# A nanobody against a bacterial tRNA methyltransferase

Target, a putative bacterial tRNA (cytidine(34)-2'-O)-methyltransferase: MKAHIITSPTLHLVLDRPCIAGNIAAIVRLSVATQCAVHVCGPLIFDKADRTKWRAGLDYFFGARLHFHQSLERCLALLGQEPWLLEVGSERRPWDVSLVRSSVVVLGPETGSIKSNIIEHYRDRMISLPQIGPVRSLNLAQCAAIVSFEAIRQQLKNDA

Starting nanobody (VHH): QVQLQESGGGLVQAGGSLRLSCAASGNISRFKYMGWYRQAPGKERELVASIINRDSIEYADSVKGRFTISRDNAKNTVYLQMNSLKPEDTAVYYCAADRGIPGILITFDGGEAEYWGQGTQVTVSS

In silico complex, binder last:
Amino acid sequence: MKAHIITSPTLHLVLDRPCIAGNIAAIVRLSVATQCAVHVCGPLIFDKADRTKWRAGLDYFFGARLHFHQSLERCLALLGQEPWLLEVGSERRPWDVSLVRSSVVVLGPETGSIKSNIIEHYRDRMISLPQIGPVRSLNLAQCAAIVSFEAIRQQLKNDA
Amino acid sequence: QVQLQESGGGLVQAGGSLRLSCAASGNISRFKYMGWYRQAPGKERELVASIINRDSIEYADSVKGRFTISRDNAKNTVYLQMNSLKPEDTAVYYCAADRGIPGILITFDGGEAEYWGQGTQVTVSS
């Protein structure tokens, strides 16, 4: 019997229908450095050839934890805690909320937003990076890095 | 070309047992991940049991203590022993397998494993 090594990750990074394989690979690499768990929620739109390609790009990221879920709803039910939704349109920032170990942060697809029923359900849990553009101007992996390192900043302060 | 073939499904009375087998064929030497999933009518596919290598085993809460997953690496075959079956275990059961990625723990909750079987029906009558 073995327990999962990351039972209390820095964050659960939950990607809702990511559509660019390179962003997933970058986030997996980030997750090794930050000890986050990565959750990829379907349905996934990029085809089987792109899926093979992005898996090949994950070579040598030893220690990553990567979880594939049928849907965002299924993933959130399994994690069993209220998520933070990283989206545009909130005055609440990642540094305004508590990001303790195992906190869940959902990031939407590159070409859209988190599923509308999830946004409606968790509207009071929306956080936003300060951005000027009409849609997310930062790359998905950059957003993941920002929230991951803010969580680390908070958690190191608490562990000190 | 890798193919997964399930066998062992069928009709059984509540309280009974079934053993499912899934054999992999084709030009592949080993799977890191093998698992059983099920889908009842009108529901999403859900994980029943999975095994990574020989010692990382996970079960759905609804089957713990009743179902046992095992594998035979020499035959590229995974088994699911199902005891104390209940009507709510009625579903199409699918075998899934993935070669994995070196150094990465990959799990699947009804998501995009590399290979899937066509499924075998298990019906548990009351």

Residues are numbered sequentially along each chain, without an antibody numbering scheme. All structures and binding outcomes were estimated by computation, and none was measured.

The site centered on a target strand running from R65 to H69, with loops and helices around it. The nanobody's CDR3 lay alongside like an extra strand, its G103, L105, T107 and D109 forming backbone hydrogen bonds with the stretch from target G63 to Q70. On the flanks, binder D98 and E112 formed salt bridges with target R55 and R51, respectively.

Each design was made from, and compared with, the best so far, called the baseline.

## The CDR3 strand and its neighbors

Design 1 combined F108Y and G110P. F108 had rested against target F68, while G110 only grazed target Q70. The pair was predicted to diminish binding and was dropped. No reliable pose emerged. Proline may have restricted a backbone that needed glycine's freedom, but this design could not separate the two mutations.

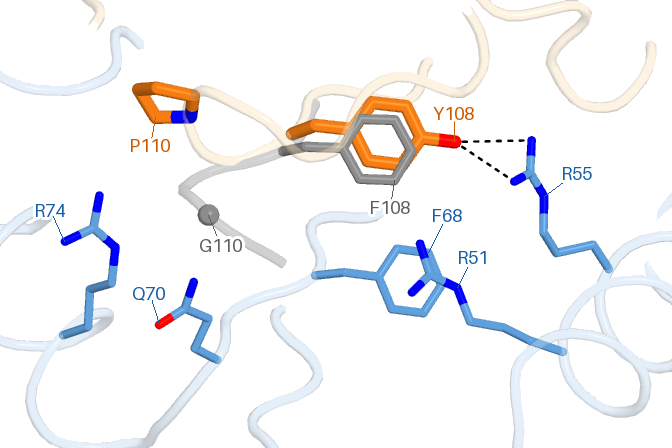
F108Y and G110P near target R51, R55, F68, Q70 and R74, with old side chains in gray, new ones in orange and target residues in blue. The close-ups each come from a single predicted structure, whose polar contacts are dashed; the description keeps to bonds found in a majority of the models.

Design 2 introduced I104D, replacing an isoleucine that touched target L58 and A64. It was predicted to bind worse, so the starting sequence remained the baseline. Its placement was uncertain, but a carboxylate would probably shed water between these nonpolar residues without gaining a partner in return.

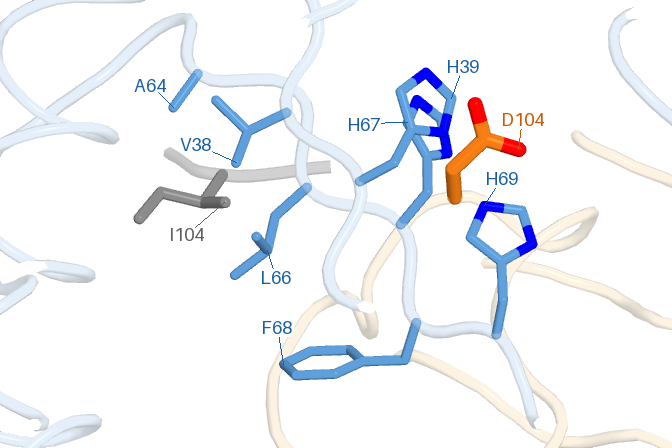
I104D, laid onto the earlier design's pose, with target residues including A64, L66 and F68.

Design 3 paired I104V with D109N. I104 had contacted target L58 and A64. D109 had bonded to the backbone of target F68 and Q70, lain against H69, R74 and L78, and formed a salt bridge with R74. The mutations were predicted to stabilize the complex, and both entered the baseline.

V104 retained only target A64. N109 kept the backbone bonds and the packing against target H69, lost L78, and exchanged the salt bridge for hydrogen bonds to H69 and R74. Binder T107 also settled against target H67. A neutral amide, able to both donate and accept hydrogen bonds, may have suited this spot, though either mutation could have supplied the gain.

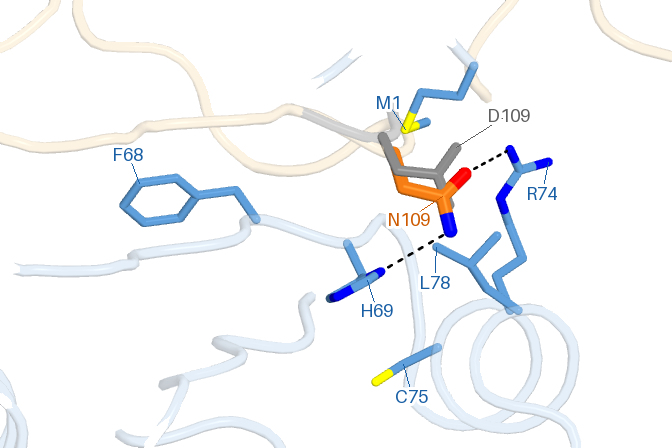
D109N with target residues including F68, H69, R74 and L78.

Design 4 carried I106A and Y115K. I106 had leaned on target F68, whereas Y115 had no consistent target partner. Binding was predicted to diminish, and neither mutation was kept. The model gave no dependable pose. Alanine was plausibly too short to cover the aromatic ring, although the lysine may also have contributed.

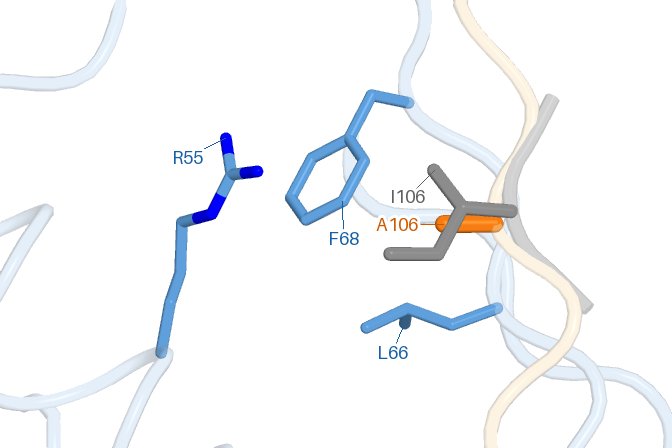
I106A beside target R55, L66 and F68.

## CDR2 and the approach to the strand

Design 5 placed S56W in CDR2, where the serine had made no lasting contact with the target. This nanobody was predicted to bind worse and was set aside. It could not be positioned with confidence, and the contacts did not explain the loss.

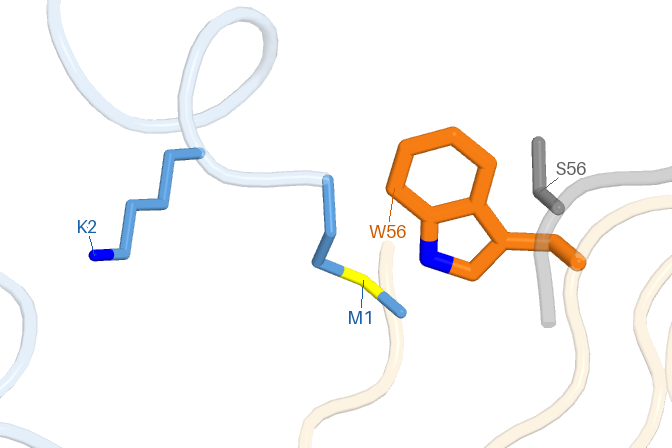
S56W with target M1 and K2.

Design 6 introduced G103R at a glycine whose backbone had hydrogen-bonded to that of target G63. The mutation was predicted to destabilize the complex severely and was discarded. No trustworthy new contacts could be read. Arginine can form the same backbone bond in principle, so the likely difficulty was a lack of room, or a conformation that only glycine adopts easily.

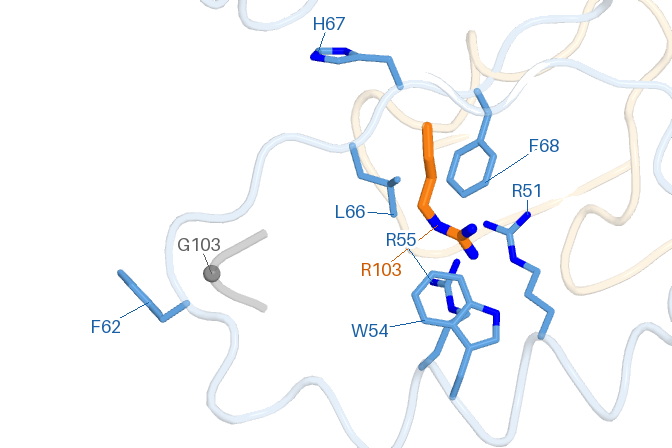
G103R, laid onto the earlier design's pose, with target residues including W54, R55 and F62.

Design 7 combined I101N and I106K, replacing isoleucines that touched target L58 and F68, respectively. It was predicted to bind far worse, and the baseline stood. The pose was unresolved. Both mutations put polar groups where nonpolar surfaces had met, which probably cost hydrophobic packing, but their shares of the loss were unknown.

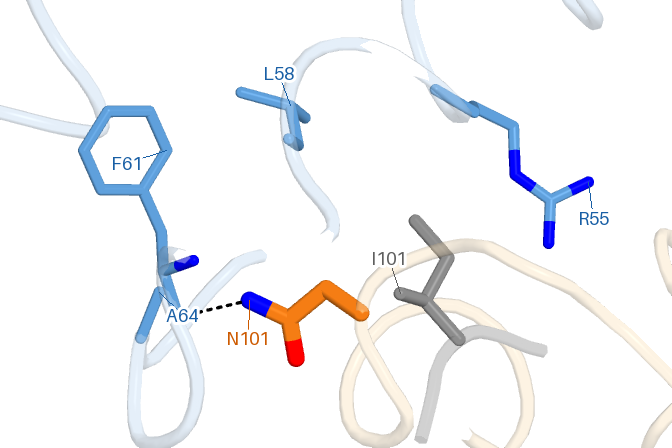
I101N among target R55, L58, F61 and A64.

## Opposite target H67 and F68

Design 8 carried I106V and T107I. I106 had contacted target F68. T107 had paired with the backbone of target L66 and F68, while touching and hydrogen-bonding to H67. Together the mutations were predicted to diminish binding, so neither was retained.

Both positions kept their packing, and I107 kept the backbone bonds, but the hydrogen bond to target H67 disappeared. Elsewhere, binder L47 and N109 lost hydrogen bonds to target Q70 and H69, respectively, and binder L105 parted from target R65. New contacts of binder V104 with target L66 and binder N109 with target L78 apparently did not compensate. Removing the threonine hydroxyl was one plausible cause.

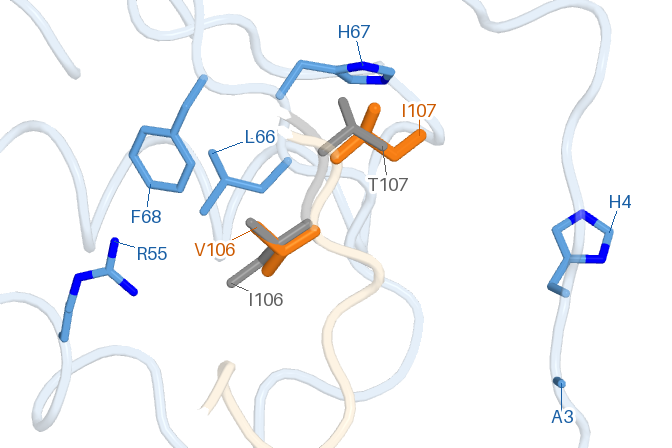
T107I and I106V with target residues including L66, H67 and F68.

Design 9 joined F108Y to G111V. F108 had lain against target F68, and G111 had only brushed target F68, H69 and Q70. The combination was predicted to destabilize the complex and was dropped. No convincing pose was found. A branched side chain may have crowded the space around position 111, though this comparison alone could not assign the loss.

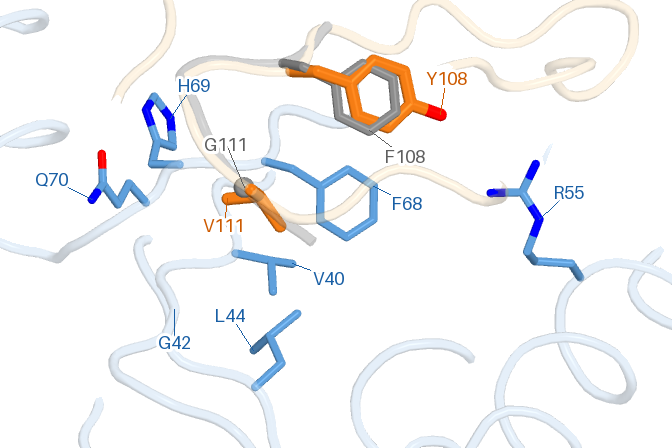
F108Y and G111V with target residues including L44, F68, H69 and Q70.

Design 10 made F108Y alone, adding a hydroxyl to the ring that touched target F68. It was predicted to boost binding greatly and became the baseline. Y108 kept that contact, while binder E112 gained packing against target F68 and binder E114 against target R55. Tyrosine may therefore have helped seat the neighboring part of CDR3.

Design 9 differed from this one only by G111V, which identified the valine as its liability. G110P became the likely culprit in design 1, although that design had a different baseline.

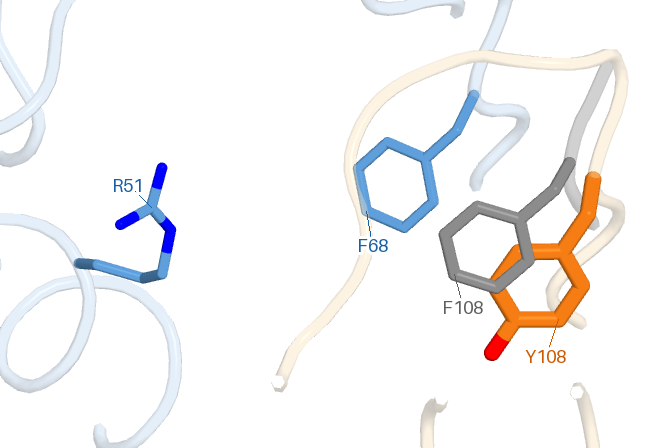
F108Y beside target R51 and F68.

Design 11 combined L105I and T107I. L105 had bonded to the backbone of target A64 and L66 and rested on R65. T107 had bonded to the backbone of target L66 and F68, with packing and a hydrogen bond at H67. The design was predicted to bind much worse and was not kept.

The backbone bonds survived, but I105 lost target R65, I107 touched target H67 without a hydrogen bond, and binder N109 lost its bond to target R74. Strand pairing thus seemed insufficient without suitable side chains. Both designs containing T107I had fared worse, but neither isolated it.

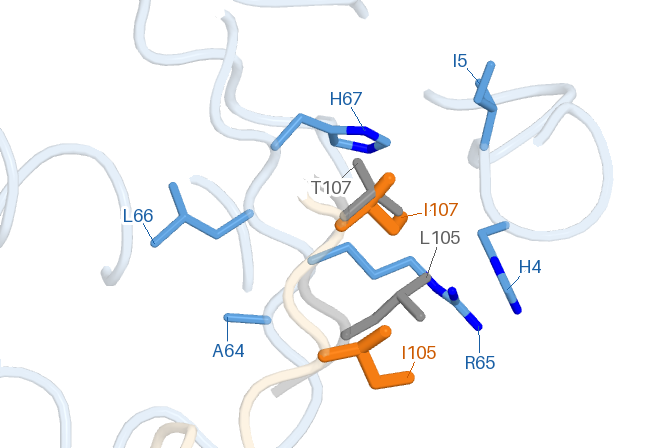
T107I and L105I with target residues including A64, R65, L66 and H67.

## The helical surface around target R55

Design 12 introduced D98L at the aspartate that had formed a salt bridge with target R55. Binding was predicted to diminish sharply, and D98 stayed. The new arrangement was uncertain. Leucine has a broadly similar shape but no charge, which suggested that the ion pair helped anchor CDR3.

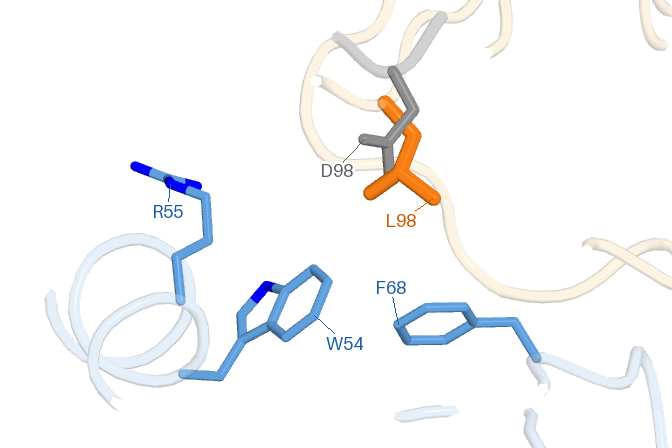
D98L with target W54, R55 and F68.

Design 13 made I101V, shortening a side chain that had touched target R55, L58 and D59. It was predicted to bind better, and V101 joined the baseline. The valine contacted only target L58. That nonpolar contact was apparently enough, but the contacts did not reveal why the smaller residue was preferred.

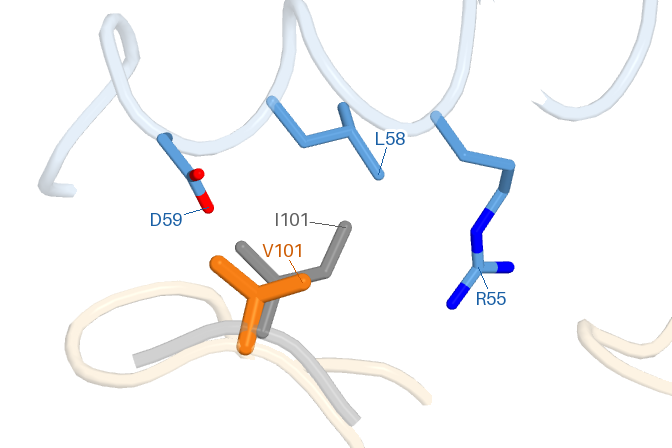
I101V beside target R55, L58 and D59.

## Across the CDR3 contact face

Design 14 paired L105K with G111T. In this baseline, L105 had touched target I6 and R65 and bonded to the backbone of A64 and L66, while G111 skimmed target H69 and Q70. The pair was predicted to destabilize the complex markedly and was discarded. No pose was reliable. Lysine may have been repelled by target R65, and threonine, branched like valine, may have fitted poorly at position 111.

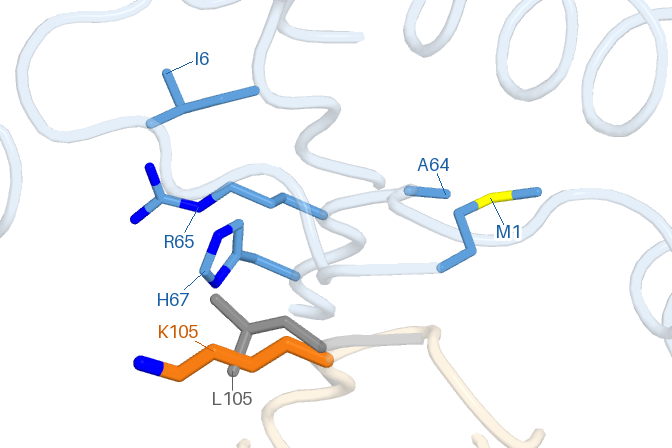
L105K with target residues including I6, A64 and R65.

Design 15 carried Y108W and E112D. Y108 had contacted target F68. E112 had lain against target L44, R51 and F68, forming a salt bridge with R51. The mutations were predicted to boost binding, and both were carried forward. W108 and D112 kept the same partners and the salt bridge. A broader ring and a shorter acid may have fitted more snugly, but the contacts neither explained the gain nor singled out one mutation.

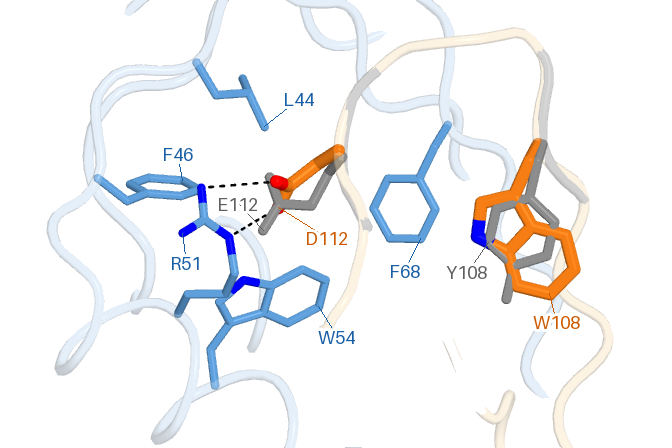
E112D and Y108W among target L44, F46, R51, W54 and F68.

Design 16 introduced G103V at the glycine bonded to the backbone of target G63. The nanobody was predicted to bind far worse, leaving the baseline unchanged. Its position could not be established. With valine and arginine both disfavored, the likely cause was limited space or backbone geometry rather than charge.

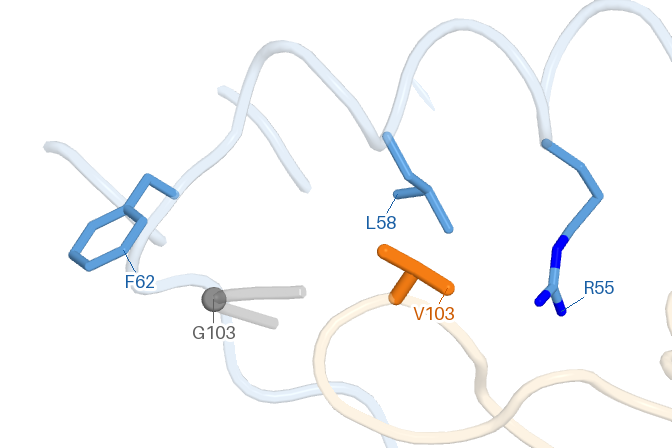
G103V, laid onto the earlier design's pose, with target R55, L58 and F62.

Design 17 combined I106F and N109L. I106 had touched target F68. N109 had paired with the backbone of target F68 and Q70, rested on H69, and hydrogen-bonded to H69 and R74. These mutations were predicted to diminish binding greatly and were rejected. No credible pose resulted. Leucine cannot make side-chain hydrogen bonds and phenylalanine may have been too bulky, so either could have been responsible.

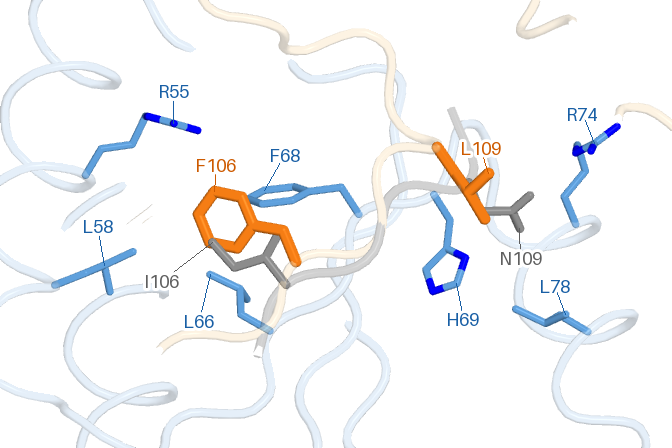
N109L and I106F with target residues including L66, F68, H69 and R74.

## The whole interface

Design 15 was the best overall and was predicted to bind far better than the starting nanobody. Its net mutations were I101V, I104V, F108W, D109N and E112D, all in CDR3.

Final nanobody: QVQLQESGGGLVQAGGSLRLSCAASGNISRFKYMGWYRQAPGKERELVASIINRDSIEYADSVKGRFTISRDNAKNTVYLQMNSLKPEDTAVYYCAADRGVPGVLITWNGGDAEYWGQGTQVTVSS

Its interface was predicted with confidence. Around the paired strand, binder A113 and W116 contacted target R51, and binder E114 touched target R55. Framework E44 rested on target P43, the backbone of framework L47 hydrogen-bonded to target Q70, and CDR2 E58 formed a salt bridge with target R74.

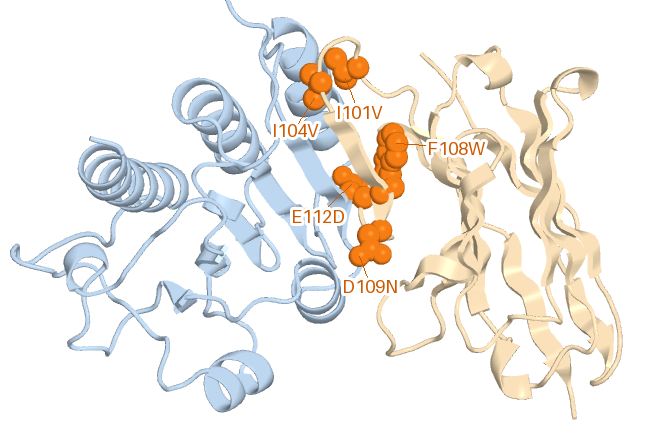
The final complex, with the target in pale blue, the binder in pale orange and side chains that differ from the start as orange spheres.

The predictions favored a CDR3 that paired with the target backbone through binder positions 103, 105, 107 and 109, occupied by glycine, leucine, threonine and asparagine. The last two added hydrogen bonds to target H67, H69 and R74. Target F68 was best served by isoleucine at binder position 106 and a large aromatic residue, tyrosine or tryptophan, at 108. Compact nonpolar side chains at binder positions 101 and 104 suited target L58 and A64, while acids at 98 and 112 matched target R55 and R51.

The clearest changes to avoid in the binder were replacing G103, removing the acid at 98, and placing aspartate at 104, valine at 111 or tryptophan at 56. Less certainly, because they were tried only in pairs, the predictions also disfavored proline at 110, changes of shape or charge at 105 and 106, and nonpolar side chains at 107 and 109.